Nanobody mutations against ATP:cob(I)alamin adenosyltransferase

The target, ATP:cob(I)alamin adenosyltransferase from Pseudomonadota: MHIDTRQFPLVWMSASGASNWESEFNKLLLQGERFVLLTREIPARDKESDNASRKQLALWLKVNRDQLKHVCAGSIVVVGSQAIALPLQAVLGPLSKAFGYPIRAVAERHLDAEISSLLKRRLD

The starting binder, a 116-residue nanobody: QLQLVESGGGLVQAGGSLRLSCTASGSANLLGWFRQGPGKEREFVAVIIVATGRTYYVDSVKGRFTISRDNAKNTLYLQMNSLKSEDTAVYYCAAIRVDPFLTYYWGKGTRVTVSS

Computed backbone of the complex, before any changes:
């Protein structure tokens, strides 16, 4: 599990690699500046890479949900085809409501527009 | 842990049928099939939303392919009818978990070759 903040306010997450991702996320929460969470589809060779890290991330997100909704402008997963975005909407809608920020799936060609939309959104 | 094991691939003549199976242990929000043809990127074929049973297909397979699930056996199926040469690909069973962001879990794949 690795997060990449070099393009802040874009925060990229990947399932590959080992890092102090919890420490990096905790720093983002303390900074209090708005950001967008981004992920891509997992490469095929990394299918089993880290179920323990996935569980740790899921727990961290649940524990920090109240603080996240104040600074997270939204979460985007970049998908390989817009055709998968529609069935994902049916799953992402309830999840977005539960976490208190937009969670969306978009194809690469729509990514820049979606990032801009999320960063302009008021958190009130 | 999510484990995905595909079977049912093979060689079939154009116009023929195959049924793919996938045993999927563990929890997921969507279960489905993707495929990768020669020299192409992996593409979406069909999914079932686990909570509702609703199904979605890529346009090129609508009316020919049917995705279904046997909950008692934890088995996902893809019935492929009226097969065409462009359906030749490695077919991957996929589980998709959404836990504020999307995670794909893949099987090893099963090869389908459609000869004309």
């Amino acid at each position: 599990m690795h997060i990449d903040t070099r393009q802040f306010p874009l925060v990229w997450m990947s399932a590959s690699g080992a890092s102090n991702w919890e420490s990096e996320f905790n720093k983002l929460l303390l900074q209090g500046e708005r950001f967008v969470l981004l992920t891509r589809e997992i490469p095929a060779r990394d299918k089993e890479s880290d179920n323990a890290s996935r569980k740790q991330l899921a727990l961290w997100l649940k524990v920090n949900r109240d603080q996240l909704k104040h600074v997270c402008a939204g979460s985007i997963v970049v998908v390989g085809s817009q055709a998968i975005a529609l069935p994902l909407q049916a799953v992402l809608g309830p999840l977005s409501k539960a976490f208190g920020y937009p969670i969306r799936a978009v194809a690469e060609r729509h990514l820049d527009a979606e990032i801009s939309s999320l960063l302009k959104r008021r958190l009130d | 842990q999510l484990q995905l094991v595909e079977s049912g691939g093979g060689l079939v003549q154009a116009g023929g049928s195959l049924r793919l199976s996938c045993t999927a242990s563990g929890s997921a929000n969507l279960l489905g099939w993707f495929r990768q043809g020669p020299g192409k990127e992996r593409e979406f074929v069909a999914v079932i939303i686990v909570a509702t049973g609703r199904t979605y297909y890529v346009d090129s397979v609508k009316g020919r392919f049917t995705i279904s699930r046997d909950n008692a056996k934890n088995t996902l199926y893809l019935q492929m009818n009226s097969l065409k040469s462009e359906d030749t690909a490695v077919y991957y069973c996929a589980a998709i978990r959404v836990d504020p962001f999307l995670t794909y879990y893949w099987g090893k794949g099963t090869r389908v070759t459609v000869s004309s």

The site includes a mostly nonpolar helical stretch of the target (A83 to L95), strand residues M13, T39 and V77, a loop containing E41, I42 and K47, and a helix bearing R54, L57 and L61. Numbering is sequential along each chain, with no antibody scheme, and all mutations are in the binder. The structures and binding effects, however plausible, are computed and not measured.

1. N29D/L30Y gives a large loss in predicted affinity against the starting design. Originally, binder N29 rests on target V91, and binder L30 on target P87 and V91. The variant cannot be placed reliably, so its contacts are unknown. A charge and a bulky phenol may fit this nonpolar patch poorly.

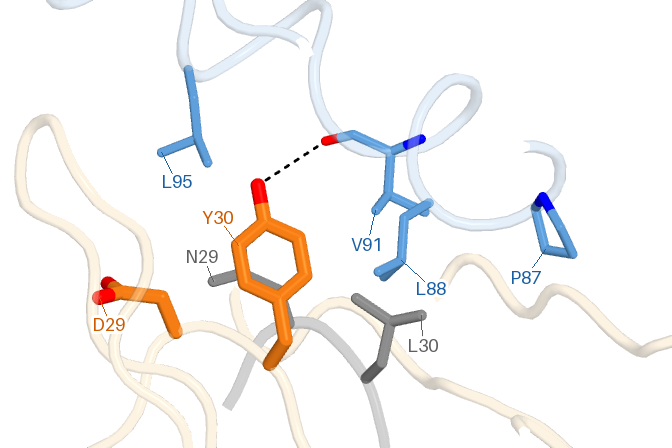
N29D/L30Y beside target P87, L88, V91 and L95, with old side chains gray, new ones orange and target residues blue. Dashes in these pictures mark polar contacts in a single prediction; a bond that most other predictions lack is treated as absent in the text.

2. Introduced into the starting design, Y56R/F101K sharply reduces predicted binding. Binder Y56 lies against target L86 and P87, and binder F101 against target M13, T39 and L57. With both rings replaced by flexible cations, no dependable pose emerges, plausibly because these surfaces offer little to compensate a buried charge.

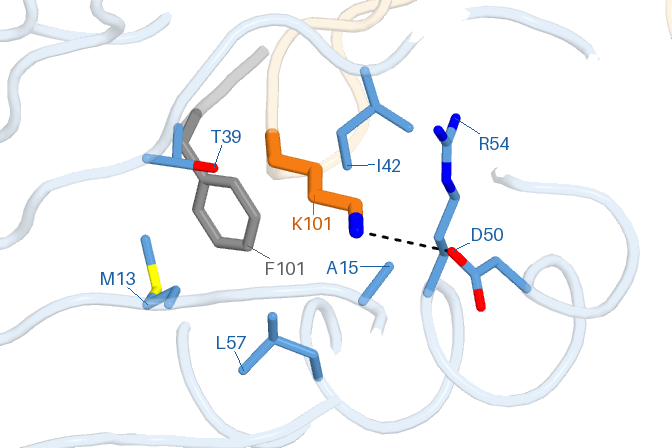
F101K among target M13, T39, I42, R54 and L57.

3. Under L30F/D99E, the interface is expected to weaken. F30 keeps the leucine's partners and adds target L88. E99, however, trades the aspartate's salt bridge with target R54 for a backbone hydrogen bond and contact with target L95, while binder P100 leaves target L61. Keeping the charge may not be enough when the reach changes.

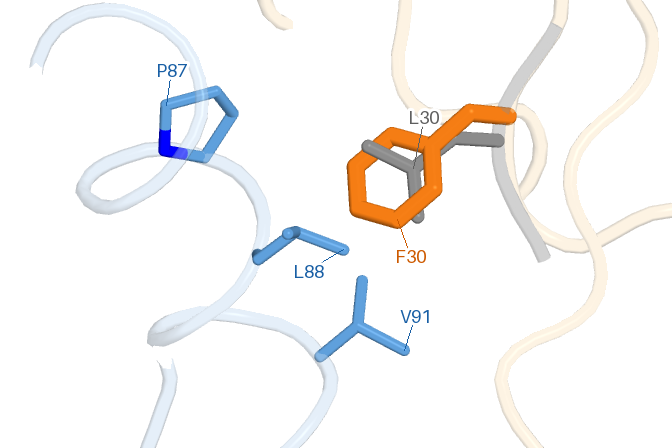
L30F next to target P87, L88 and V91.

4. As a result of N29F/F101E, predicted affinity drops. F29 meets target V91 just as the asparagine does, though binder L30 loses target P87. E101 gives up target M13, T39 and L57 and touches only target I42. Lost aromatic packing is a likely cause, but the two mutations are not tested separately.

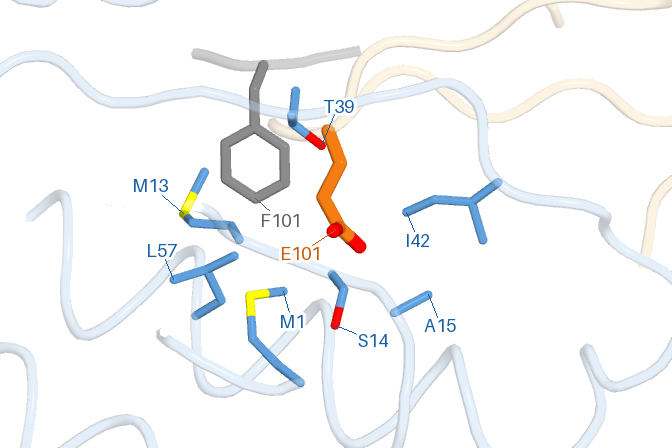
F101E with target M13, T39, I42 and L57.

5. With L30H/I49T in place, the binder is predicted to fall far short of the starting design. H30 holds target V91 but loses target P87, and T49 lacks the isoleucine's faint contacts with that helix. The pose shifts, taking binder F44 and V47 off target I84 and bringing binder R97 near the like-charged target R54. Histidine may be too polar to stand in for leucine here.

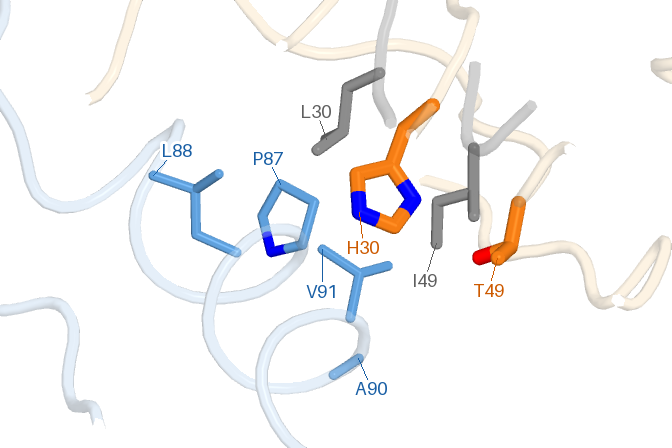
L30H/I49T along target P87, L88, A90 and V91.

6. I49T/V50T favors binding in the prediction, and this variant becomes the best design so far. Binder position 49 only grazes the target before and after, and position 50 makes no stable contact either way. Elsewhere, binder F101 gains target S14 and A15, and binder L102 forms a backbone-to-backbone hydrogen bond with target I42, so the benefit may be indirect. Since I49T is tolerated here, L30H looks the likelier culprit in step 5.

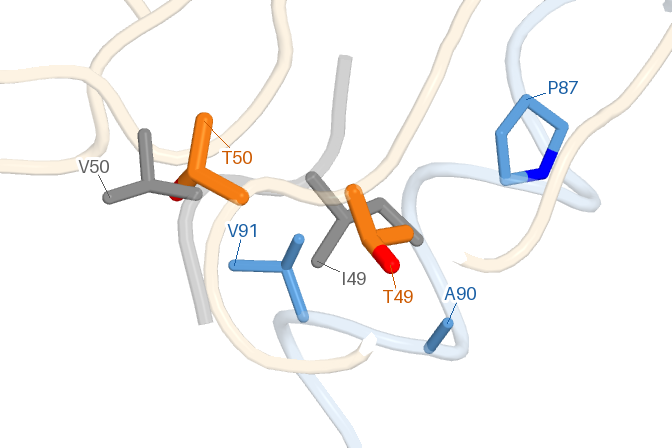
I49T/V50T shown with target P87, A90 and V91.

7. V47I/F101E, made on this new background, brings a large fall in predicted affinity. I47 meets target I84 and P87, as the valine does. Binder F101 sits in a broad pocket of target M1, M13, S14, A15, T39, I42, R54 and L57, of which E101 retains only L57. Binder L102 also loses its backbone bond to target I42. As in step 4, a carboxylate seems a poor substitute for the ring.

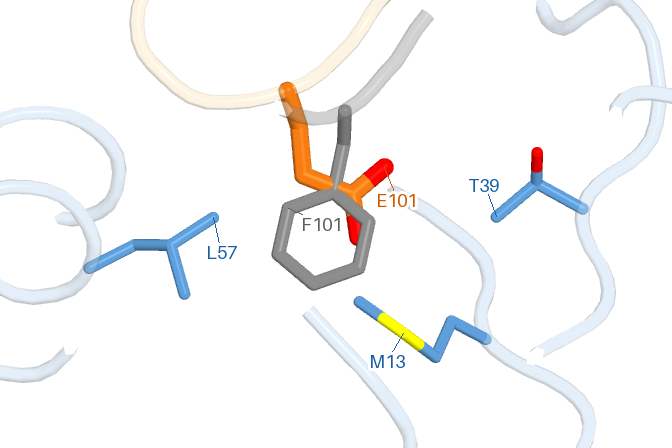
F101E near target M13, T39 and L57, with the old binder laid onto the new pose.

8. Added to the best design so far, L30I/I96L lowers computed binding. I30 still touches target P87, L88 and V91, L96 turns a glancing contact with target I84 into a firmer one, and binder T103 and Y105 gain target A44. These contacts do not explain the loss, although leucine and isoleucine branch differently and need not fit the same space.

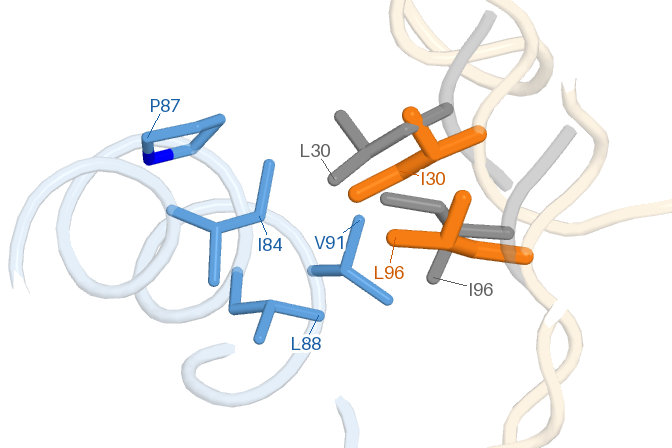
L30I/I96L beside target I84, P87, L88 and V91.

9. Under Y56H/I96V, the modelled interface becomes much weaker. Where binder Y56 leans on target L86 and P87, the smaller H56 only brushes P87. V96 settles against target L88, but binder V98 loses target L92 and binder T103 loses target I42. Reduced coverage of the helix by position 56 may be part of the cost.

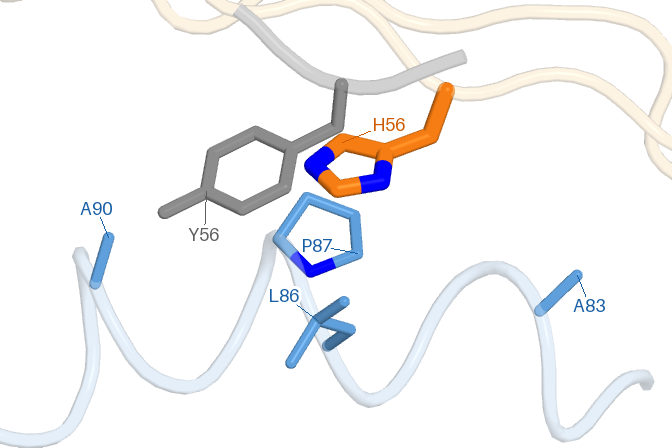
Y56H alongside target A83, L86, P87 and A90.

10. With Y56I/F101W, predicted affinity is lost. I56 gives up the tyrosine's packing and hardly reaches target A90. W101 keeps most of the pocket but misses target M13, and binder F44 moves from target A83 and I84 to P87. The pocket seems able to hold a larger ring, and either mutation could account for the decline.

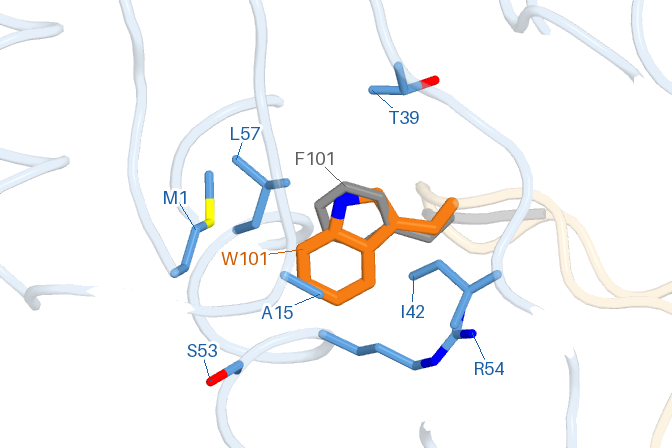
F101W among target M1, A15, T39, I42, R54 and L57.

11. With T55I/Y104A in place, the binder is predicted to outbind the best design so far, and both mutations carry forward. Binder position 55 has no lasting target contact in either form. Binder Y104 hydrogen bonds to target E41 and the backbone of target I42, whereas A104 only skims that loop. Meanwhile, binder F34 gains target A83, I84 and P87, taking the first two over from binder F44. Removing the large ring may let the binder reseat, though a contribution from T55I cannot be excluded.

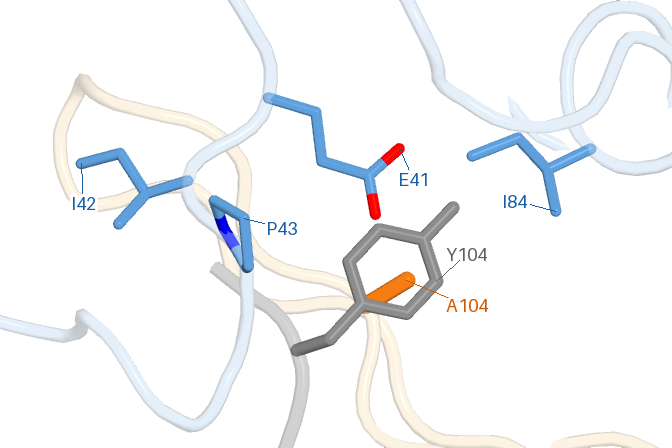
Y104A next to target E41, I42, P43 and I84.

12. L30M/T49V strongly disfavors predicted binding relative to the step 11 design. M30 keeps target P87 and V91 and adds L88, while V49 loosens the threonine's contact with target A90. Binder I96 loses target L88, and binder D99 loses its salt bridge with target K47. These knock-on changes may matter, since the local ones hardly explain so large a drop.

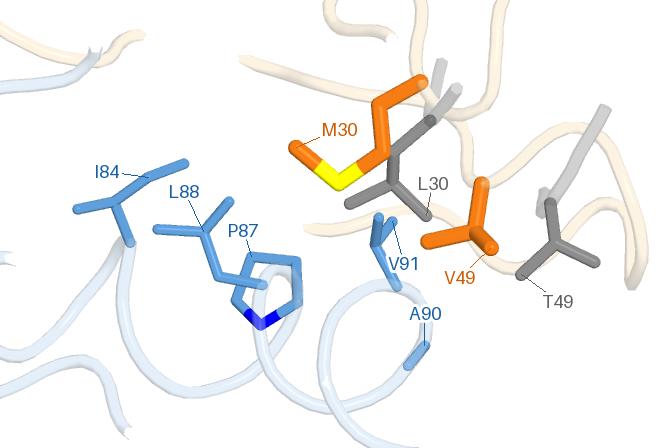
L30M/T49V along target I84, P87, L88, A90 and V91.

13. F101L/A104I leads to a steep loss of predicted affinity. L101 keeps part of the pocket and makes a backbone hydrogen bond with target R54, but no longer reaches target M1, S14, A15 or L57. I104 presses on target E41 and I84, which the alanine only skims. Hydrophobicity alone may be insufficient at 101, and renewed bulk at 104 could also interfere.

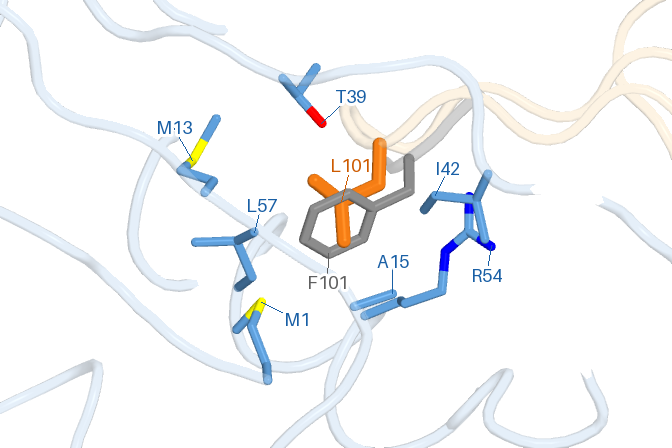
F101L among target M1, M13, A15, T39, I42, R54 and L57.

14. Introduced into the best design so far, D99Y/P100D produces a large loss in computed binding. Binder D99 forms salt bridges with target K47 and R54, whereas Y99 finds no consistent partner. D100 picks up a salt bridge with target R54 but abandons the proline's packing on target L57 and L61, and the pose shifts. Moving the charge one position along apparently cannot replace the original arrangement, and losing proline may also loosen the loop.

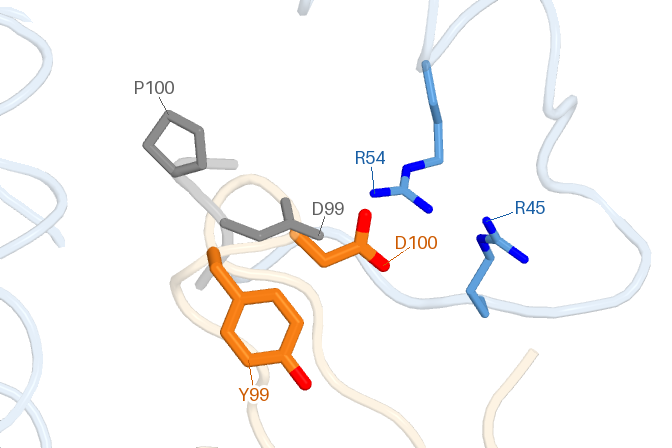
D99Y/P100D near target R45 and R54, with the old binder laid onto the new pose.

15. Under L30F/V47K, the interface is expected to become far weaker. Binder L30 and V47 both rest on target P87 beforehand, and the variant has no trustworthy pose. L30F still allows one in step 3, on a different background, which casts suspicion on placing lysine against this nonpolar helix.

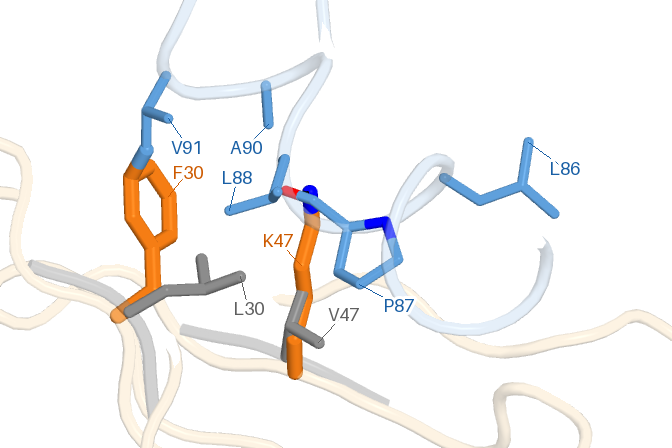
L30F/V47K beside target L86, P87, L88, A90 and V91.

16. As a result of F101R/L102R, much of the predicted affinity is lost. Binder F101 fills its pocket, while binder L102 lies against target E41, V77 and L88. No reliable placement is found for the double arginine. It probably sacrifices that packing, and its charges may be repelled by target K47 and R54.

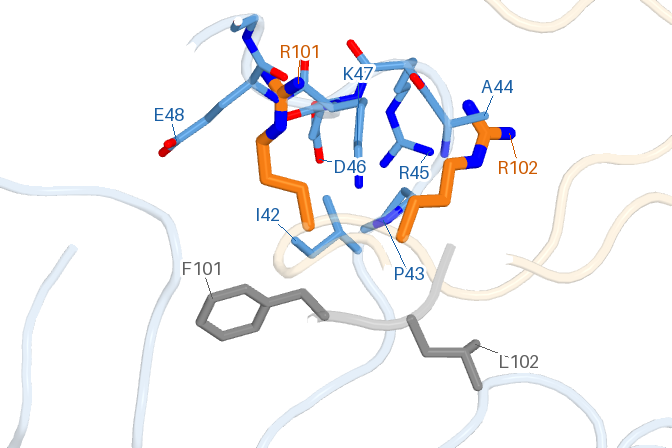
F101R/L102R by target residues I42 through S49, with the variant laid onto the earlier design's pose.

The best design overall comes from step 11, carries I49T/V50T/T55I/Y104A, and is predicted to bind far better than the start, with a confidently modelled interface.

Its sequence: QLQLVESGGGLVQAGGSLRLSCTASGSANLLGWFRQGPGKEREFVAVITTATGRIYYVDSVKGRFTISRDNAKNTLYLQMNSLKSEDTAVYYCAAIRVDPFLTAYWGKGTRVTVSS

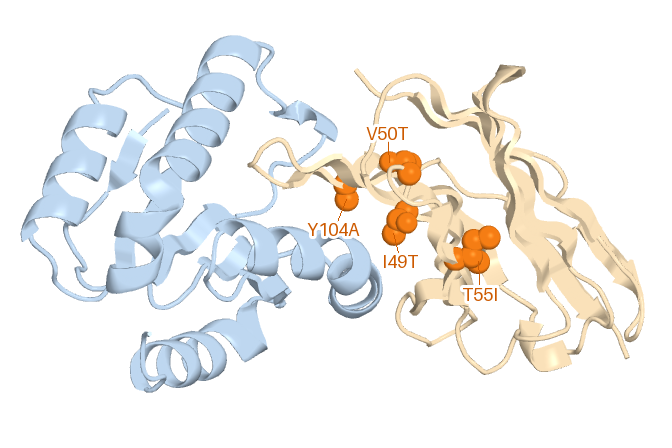
The final complex, with the target pale blue, the binder pale orange and the side chains changed by I49T/V50T/T55I/Y104A as orange spheres.

For this target, the predictions favor keeping binder positions 99 to 102 intact. That means an aspartate pairing with target K47 and R54, a proline against target L57 and L61, a phenylalanine in the pocket around target M13 and T39, and a leucine on target V77 and L88 whose backbone bonds to target I42. Along the target helix from A83 to V91, they favor nonpolar or aromatic binder residues: L30, F34, V47, Y56 and I96. At the binder's margins, they prefer threonines at 49 and 50, and isoleucine at 55 together with a small side chain at 104.

The predictions argue against charges facing the nonpolar surfaces and against shrinking binder Y56. Every variant that replaces binder L30 or F101 fares worse, even with a similar side chain, though each also carries a second mutation.